The target is an ArnR1-like winged helix-turn-helix domain-containing protein, possibly represented here by just one domain. Its site spans helices and adjoining loops, with a mix of hydrophobic, polar and charged side chains. The binder is a nanobody of 119 residues. All structures and outcomes here are computed predictions, and none is measured.

Target sequence: MAEDEIKSKGIVFYVLCRLHELCIAMPELASTSDEIAPKIDLPKEQTLEALYKLESESLITTIEVEGKKKFYLTSKGILAACSVFT

Starting nanobody: QVQLVESGGGLVQPGGSLRLSCAASGSISNILMWGWYRQAPGEQRESVASMMIDGSAHYADSVKGRFTISRDNAKNTVALQMNSLKPEDTAVYYCHAIALARGRFLNYWGQGTQVTVSS

The two are predicted to dock like this:
């Protein structure tokens, strides 16, 4: 992915890469935005906004567990995270 | 290595004001977000204010209308203007930056500056 594209989409790609580093890539490891934000050193509002953008691109998906919305990477999301700096 | 250095903390009476400043010790390219966090004794660190690369600012509900984050891209600095201070604002305040450097995302943190609001 080109460096200019990374700069223009910066925080969204930051969250994508951090979800991959945290192995949030299967339903068993799906996490809420409130769980993700402190782990990636990002405020709650920016974290949630980035998660919705990633979801709109089908890079993550959601499941509902005990009434809470949880997020994890799709296969497309994993591939995108692996290619951010290639 | 880039280091962030905070200044401007101190003791102030309730209702008073302080301006925190944070400067990078070296060249940072592509700062994606500046942030201010705070931590009171026995509490978890919380986000206070952030400013994205596009200039948009976000604030914790507890400080909205009282605190203002600003930046100077030419000097690679960020500031936090804190008005109408309350005892509950007492904490160590940390400067934070997320940057893109050499094909990696990097998190930078300052060592913190104490703000004490007391009569």
């Amino acid at each position: 992915m080109a460096e200019d594209e990374i700069k223009s989409k910066g925080i969204v790609f930051y969250v994508l890469c951090r979800l991959h580093e945290l192995c949030i890539a299967m339903p068993e490891l799906a996490s809420t935005s409130d769980e993700i934000a402190p782990k990636i050193d990002l405020p709650k509002e920016q974290t949630l906004e980035a998660l919705y953008k990633l979801e709109s691109e089908s890079l993550i998906t959601t499941i509902e567990v005990e009434g809470k919305k949880k997020f994890y990477l799709t296969s497309k999301g994993i591939l995108a995270a692996c290619s951010v700096f290639t | 290595q880039v280091q962030l250095v905070e200044s401007g903390g101190g003791l102030v009476q309730p209702g008073g004001s302080l301006r925190l400043s944070c400067a990078a010790s070296g060249s940072i390219s592509n700062i994606l977000m500046w942030g201010w966090y705070r931590q009171a004794p026995g509490e978890q660190r919380e986000s206070v204010a952030s400013m994205m690369i596009d200039g948009s600012a976000h604030y914790a509900d507890s400080v909205k209308g009282r605190f203002t984050i600003s930046r100077d891209n030419a000097k690679n600095t960020v500031a936090l203007q804190m008005n109408s201070l309350k005892p509950e604002d007492t904490a160590v305040y940390y400067c934070h930056a997320i940057a893109l450097a050499r094909g990696r995302f990097l998190n930078y943190w300052g060592q913190g500056t104490q703000v004490t609001v007391s009569s």

Numbering runs sequentially along each chain and follows no antibody scheme. Substitutions are always in the binder, and each step is made on, and compared with, the best design so far.

Q: In the binder's CDR3, F105 rests against target F13, Y14, C17 and F85. What does F105W do?

A: The variant ranks far worse, with no reliable binding arrangement predicted, and is dropped. Tryptophan keeps the aromatic character, so the likely trouble is that its larger ring does not fit this hydrophobic patch.

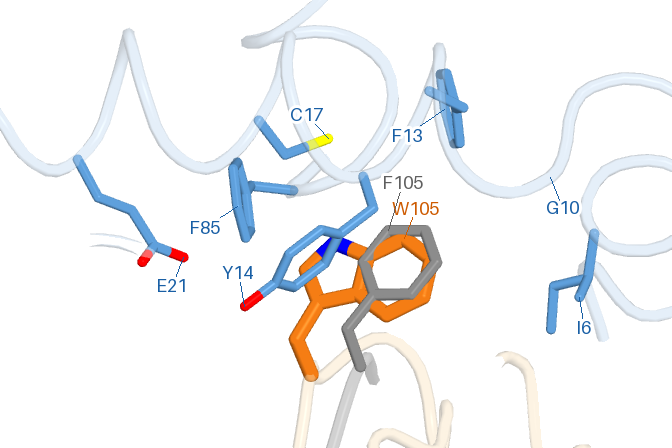
F105W is shown near target F13, Y14, C17 and F85, with the old side chain gray, the new one orange and target residues blue. Here and below, any dashes link polar atoms that lie close in one sampled model; the text goes by what most predictions agree on, which may be fewer bonds.

Q: In CDR2, S56 has no steady partner and H58 lies against target Q46 and hydrogen-bonds to it, while G103 in CDR3 grazes target F85. How does S56R/H58F/G103R fare?

A: It is predicted to bind far better, and all three substitutions carry forward. R56 forms a salt bridge with target E49, and F58 gives up the hydrogen bond but lies against target E45 and Q46. R103 still only grazes F85, while binder I98 picks up target I11. The charge pairing and broader ring contact are plausible causes, though no substitution is tested alone.

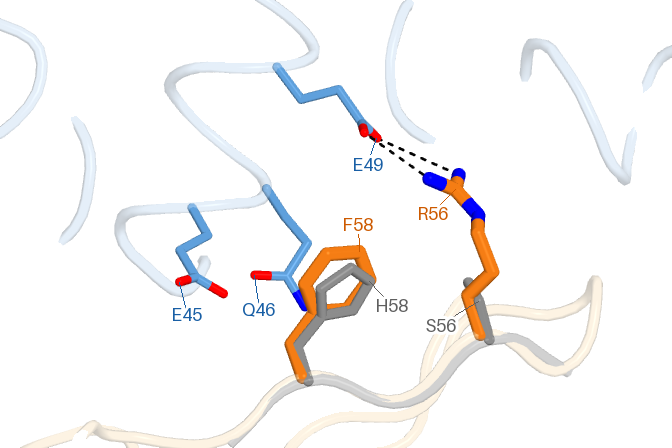
H58F and S56R are shown with target E45, Q46 and E49.

Q: L32 in CDR1 touches target G10 and I11, R56 pairs with target E49, and I98 in CDR3 touches target I11 and Y14. What follows from L32I/R56P/I98E?

A: The design ranks far worse and cannot be placed on the target with confidence. Proline cannot keep the salt bridge, and glutamate brings a charge to a hydrophobic contact near the acidic target D41. Either could contribute.

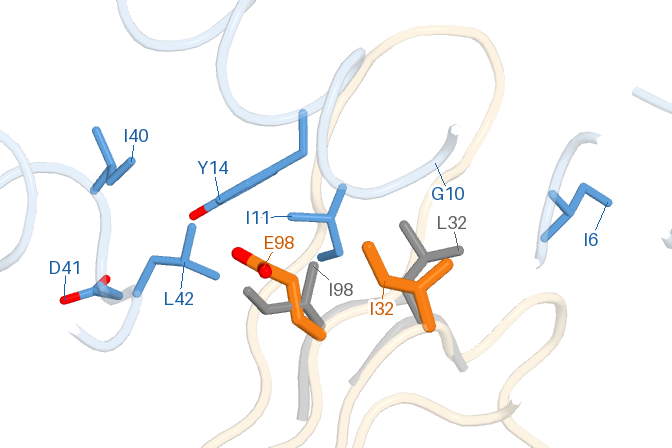
I98E and L32I, laid onto the earlier design's pose, appear with target G10, I11, Y14 and D41.

Q: What about L32I alone, at the CDR1 contact with target G10 and I11?

A: This ranks worse, so leucine stays. I32 touches the same residues and binder M33 gains target I11, but binder I98 loses I11, and a salt bridge from framework R45 to target D41 disappears. Isoleucine branches closer to the backbone, which may shift its neighbors.

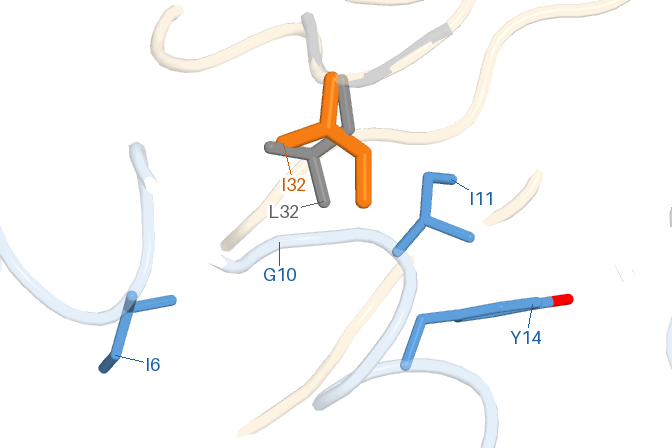
L32I is shown beside target I6, G10, I11 and Y14.

Q: Within CDR3, I98 sits against target I11 and Y14, and R102 and R103 only brush target F85. Where does I98D/R102L/R103L lead?

A: Predicted binding is far worse, and no convincing complex emerges. Aspartate is short and charged, probably a poor substitute for isoleucine at this hydrophobic contact, although losing the arginines may also matter.

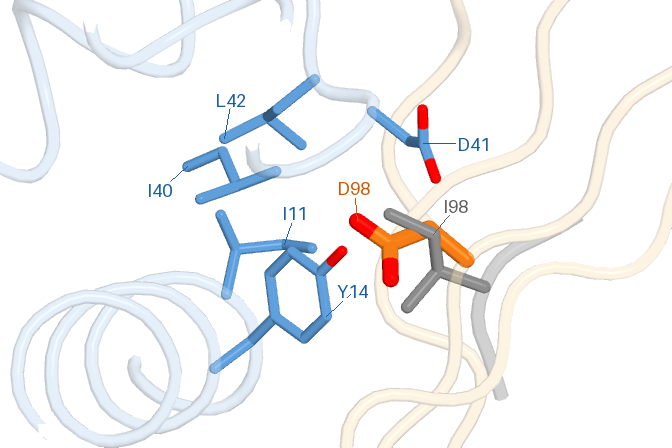
I98D, laid onto the earlier design's pose, appears with target I11, Y14, D41 and L42.

Q: Binder D54 has no regular partner, Y59 grazes target E45, and F105 covers target F13, Y14, C17 and F85. What is the effect of D54Q/Y59V/F105Q?

A: The variant ranks far worse, and its position on the target is uncertain. The two CDR2 residues had little contact to lose, so suspicion falls on the polar glutamine replacing the CDR3 ring, though this step cannot isolate it.

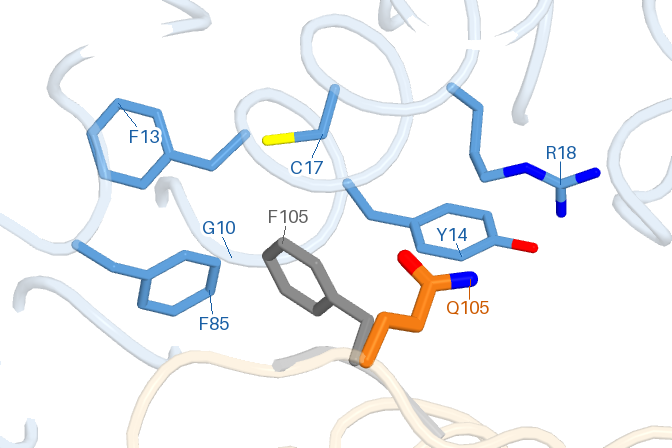
F105Q, laid onto the earlier design's pose, appears with target F13, Y14, C17 and F85.

Q: S50 in CDR2 hydrogen-bonds to target Q46, F58 lies against target E45 and Q46, and R103 skims target F85. How does S50E/F58L/R103K compare?

A: It is predicted to bind far worse, with no dependable pose. Glutamate may be too long for the serine's place and may be repelled by target E45 and E49. Leucine also removes the flat ring at position 58.

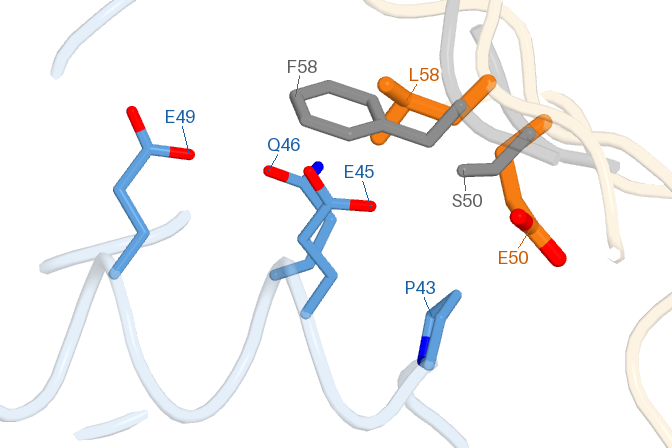
F58L and S50E are shown with target P43, E45, Q46 and E49.

Q: N30 in CDR1 holds no steady contact in this design, F58 meets target E45 and Q46, and R103 brushes target F85. What comes of N30I/F58S/R103I?

A: The ranking is about the same, and the variant is not kept. I30 reaches target I6, S58 hydrogen-bonds to Q46, and I103 stays at the edge of F85. Binder N107 gains contact with target D41, including a hydrogen bond, while binder S50 and M52 lose their hold on Q46. Gains and losses may cancel.

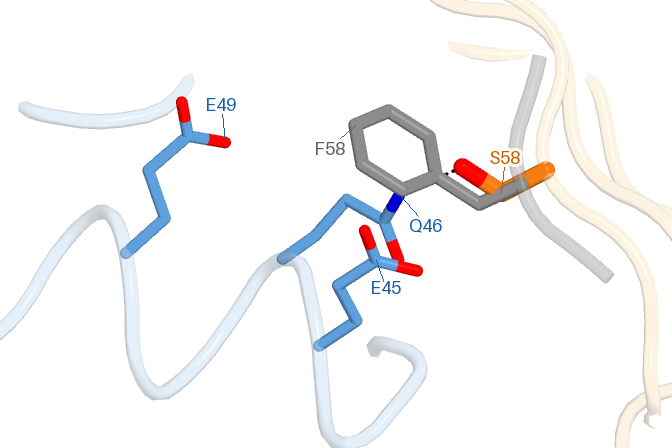
F58S is shown with target E45, Q46 and E49.

Q: Binder S50 hydrogen-bonds to target Q46, while in CDR3 L100 rests on target F85 and R103 grazes it. What happens with S50G/L100P/R103K?

A: This combination ranks far worse and yields no trustworthy complex. Glycine removes the hydrogen-bonding hydroxyl, and proline may bend CDR3 away from the target. Their effects cannot be separated from each other or from the lysine's.

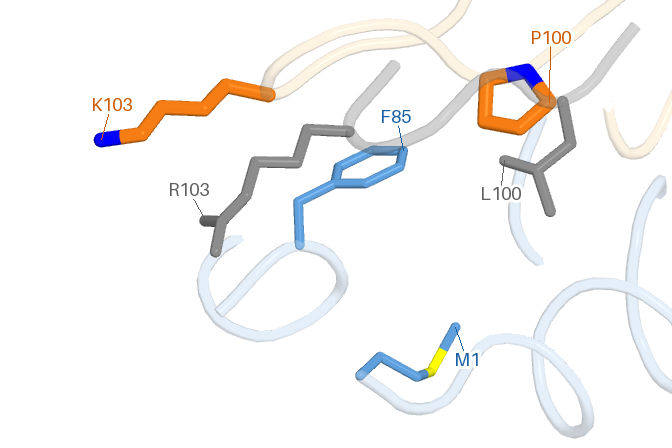
L100P and R103K are shown with target M1 and F85.

Q: What does N30I do by itself, given that this CDR1 asparagine has no steady partner?

A: The design is predicted to bind better and becomes the best design so far. I30 settles against target I6, and that hydrophobic contact seems to outweigh the loss of the framework's Y37 hydrogen bond and R45 salt bridge to target D41. This suggests that F58S/R103I offset a gain in the earlier combination.

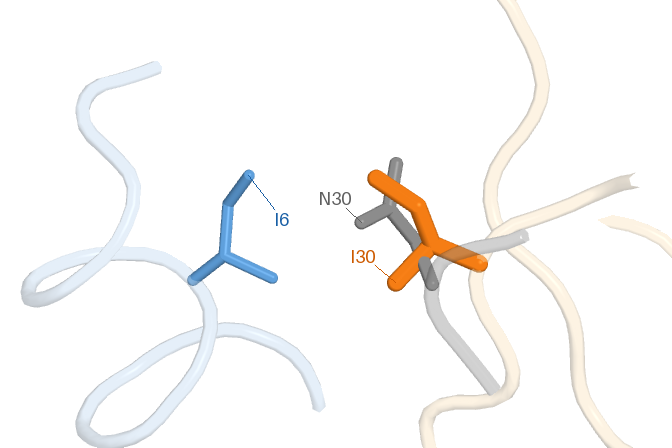
N30I is shown beside target I6.

Q: With I30 in place, binder L32 still touches target G10 and I11. How does L32I fare here?

A: It ranks worse and is set aside. I32 keeps I11 but loses G10. Binder M33 gains target I11 and binder R103 moves onto target F85, while binder I98 again loses I11. In these surroundings, leucine's shape appears to fit more comfortably.

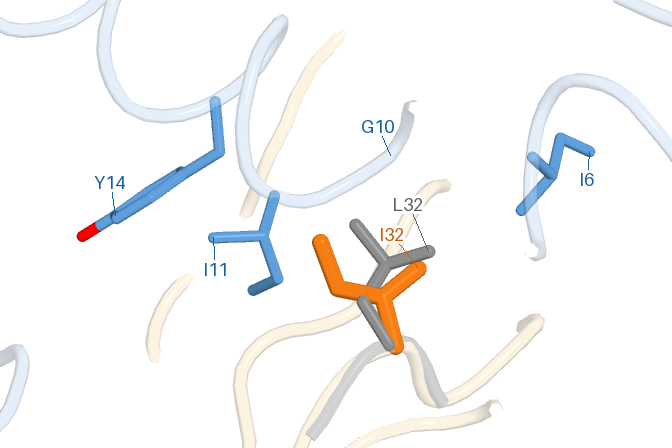
L32I appears with target I6, G10, I11 and Y14.

Q: Y59 in CDR2 now lacks a steady partner, H96 in CDR3 touches target D41, and F105 covers target F13, Y14, C17 and F85. What does Y59H/H96Y/F105A bring?

A: Predicted binding is worse, so none of these is kept. H59 finds no partner, while Y96 keeps D41 and hydrogen-bonds to target Y14 and the backbone of target I40. A105 retains F13 and Y14 but loses C17 and F85. Elsewhere, binder N107 rests on Y14 and binder F58 loses target E45. The new bonds probably fail to make up for the missing ring.

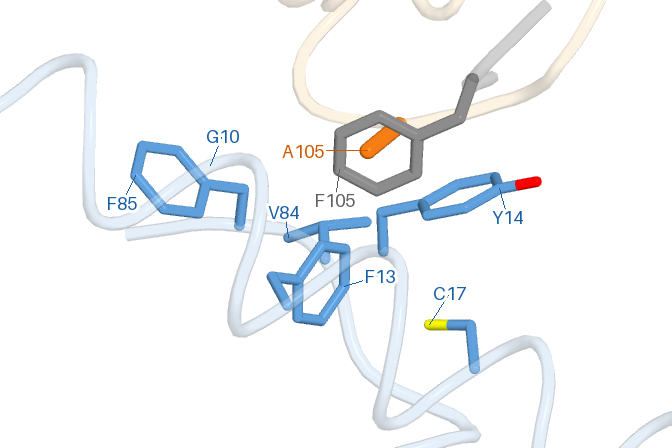
F105A is shown with target F13, Y14, C17 and F85.

Q: Binder L32 meets target G10 and I11, S50 hydrogen-bonds to target Q46, and I98 meets target I11 and Y14. Where does L32I/S50R/I98P land?

A: It ranks far worse, without a credible placement on the target. L32I alone costs less, which points to the other substitutions: arginine may crowd the serine's space, and proline may distort CDR3.

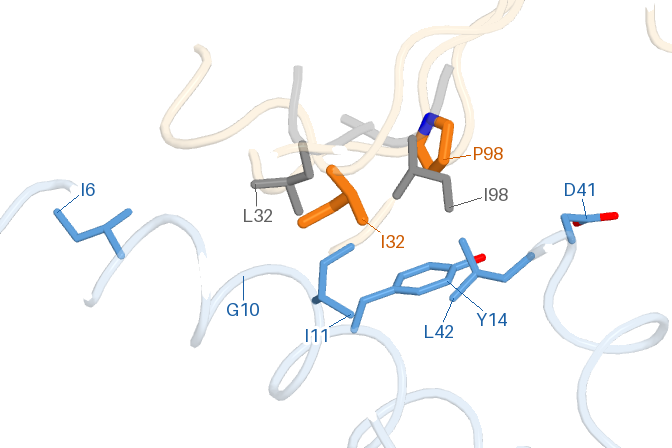
L32I and I98P are shown with target G10, I11, Y14 and L42.

Q: Binder R56 pairs with target E49, F58 lies against target E45 and Q46, and I98 touches target I11 and Y14. What results from R56K/F58K/I98R?

A: The variant is predicted to bind far worse, and its pose is unresolved. Lysine could in principle keep the salt bridge, so the likelier cost is replacing two hydrophobic side chains with long, charged ones.

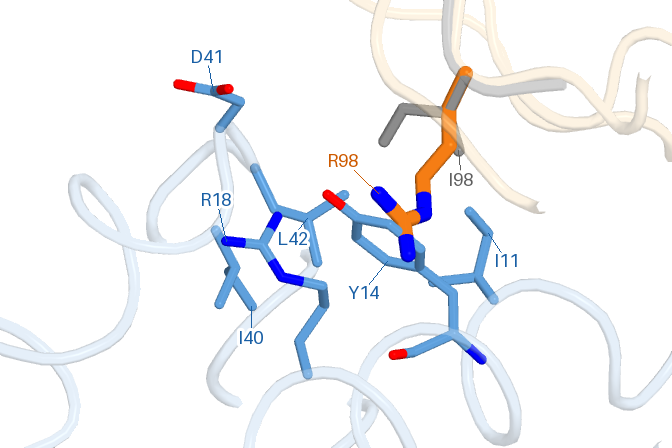
I98R, laid onto the earlier design's pose, appears with target I11, Y14, R18 and D41.

Q: L32 in CDR1 sits against target G10 and I11, while R103 and R104 in CDR3 skim target F85. How does L32F/R103S/R104M turn out?

A: The ranking is far worse, with no well-defined complex. Glycine lets side chains come close to the target helix, and a rigid phenyl ring may be too bulky for that approach. Removing the arginines could contribute too.

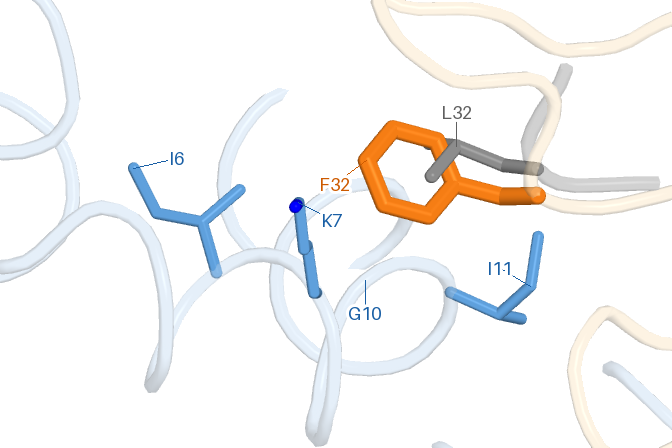
L32F is shown with target I6, K7, G10 and I11.

Q: In CDR1, L32 touches target G10 and I11 and M33 touches target L42 and P43, while L106 in CDR3 has no steady partner. What does L32I/M33N/L106V do?

A: It ranks better, and all three substitutions are kept. I32 holds G10 and I11, N33 touches I11 and hydrogen-bonds to target Q46, and V106 remains without a steady partner. Framework Y37 now rests on target D41 and hydrogen-bonds to the backbones of D41 and L42, although binder I98 loses I11. Since L32I alone ranks worse both times, the gain probably depends on its companions. The smaller, polar N33 is a plausible source, but it is not tested separately.

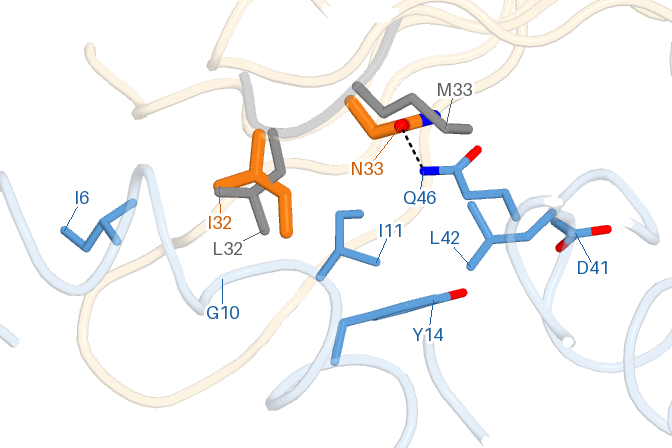
M33N and L32I are shown with target G10, I11, L42 and Q46.

Q: Which design is best overall?

A: The one carrying N30I/L32I/M33N/S56R/H58F/G103R/L106V. It is predicted to bind far better than the starting nanobody, and its interface is modelled with confidence.

Final sequence: QVQLVESGGGLVQPGGSLRLSCAASGSISIIINWGWYRQAPGEQRESVASMMIDGRAFYADSVKGRFTISRDNAKNTVALQMNSLKPEDTAVYYCHAIALARRRFVNYWGQGTQVTVSS

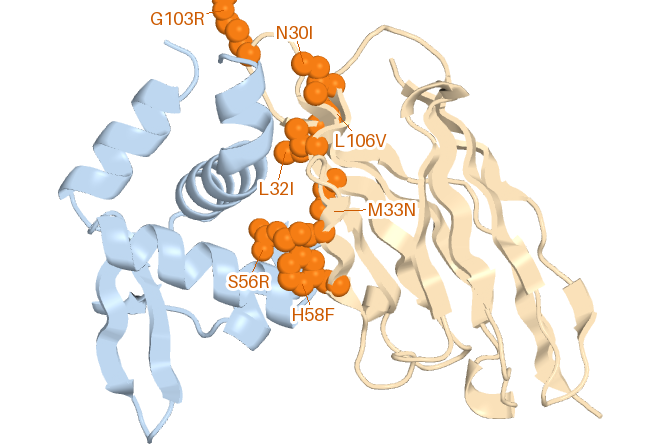
The whole final complex shows the target in pale blue and the binder in pale orange, with side chains that differ from the start as orange spheres.

Q: What does this target want from a binder?

A: The predictions favor well-fitted hydrophobic side chains against the target's nonpolar face. That means phenylalanine at binder position 105 for target F13, Y14, C17 and F85, isoleucine at 98 for target Y14 and L42, leucine at 100 for target I6 and F85, and isoleucine at 30 for target I6. Against target G10 and I11, position 32 favors leucine, with isoleucine coming out ahead only alongside N33 and V106.

On the polar side, the favored design offers binder N33 and S50 as small hydrogen-bonding partners for target Q46, lays F58 over target E45 and Q46, and pairs R56 with target E49 despite the nearby positive charge of target K53. Framework Y37, R45 and K64 add polar links to target D41, L42 and E45.

The predictions argue against a larger ring at 105. With less certainty, because these substitutions come in groups, they also disfavor a tiny or polar residue there, a ring at 32, charge or proline at 98, proline at 56 or 100, and replacing S50 with glycine or a long charged side chain.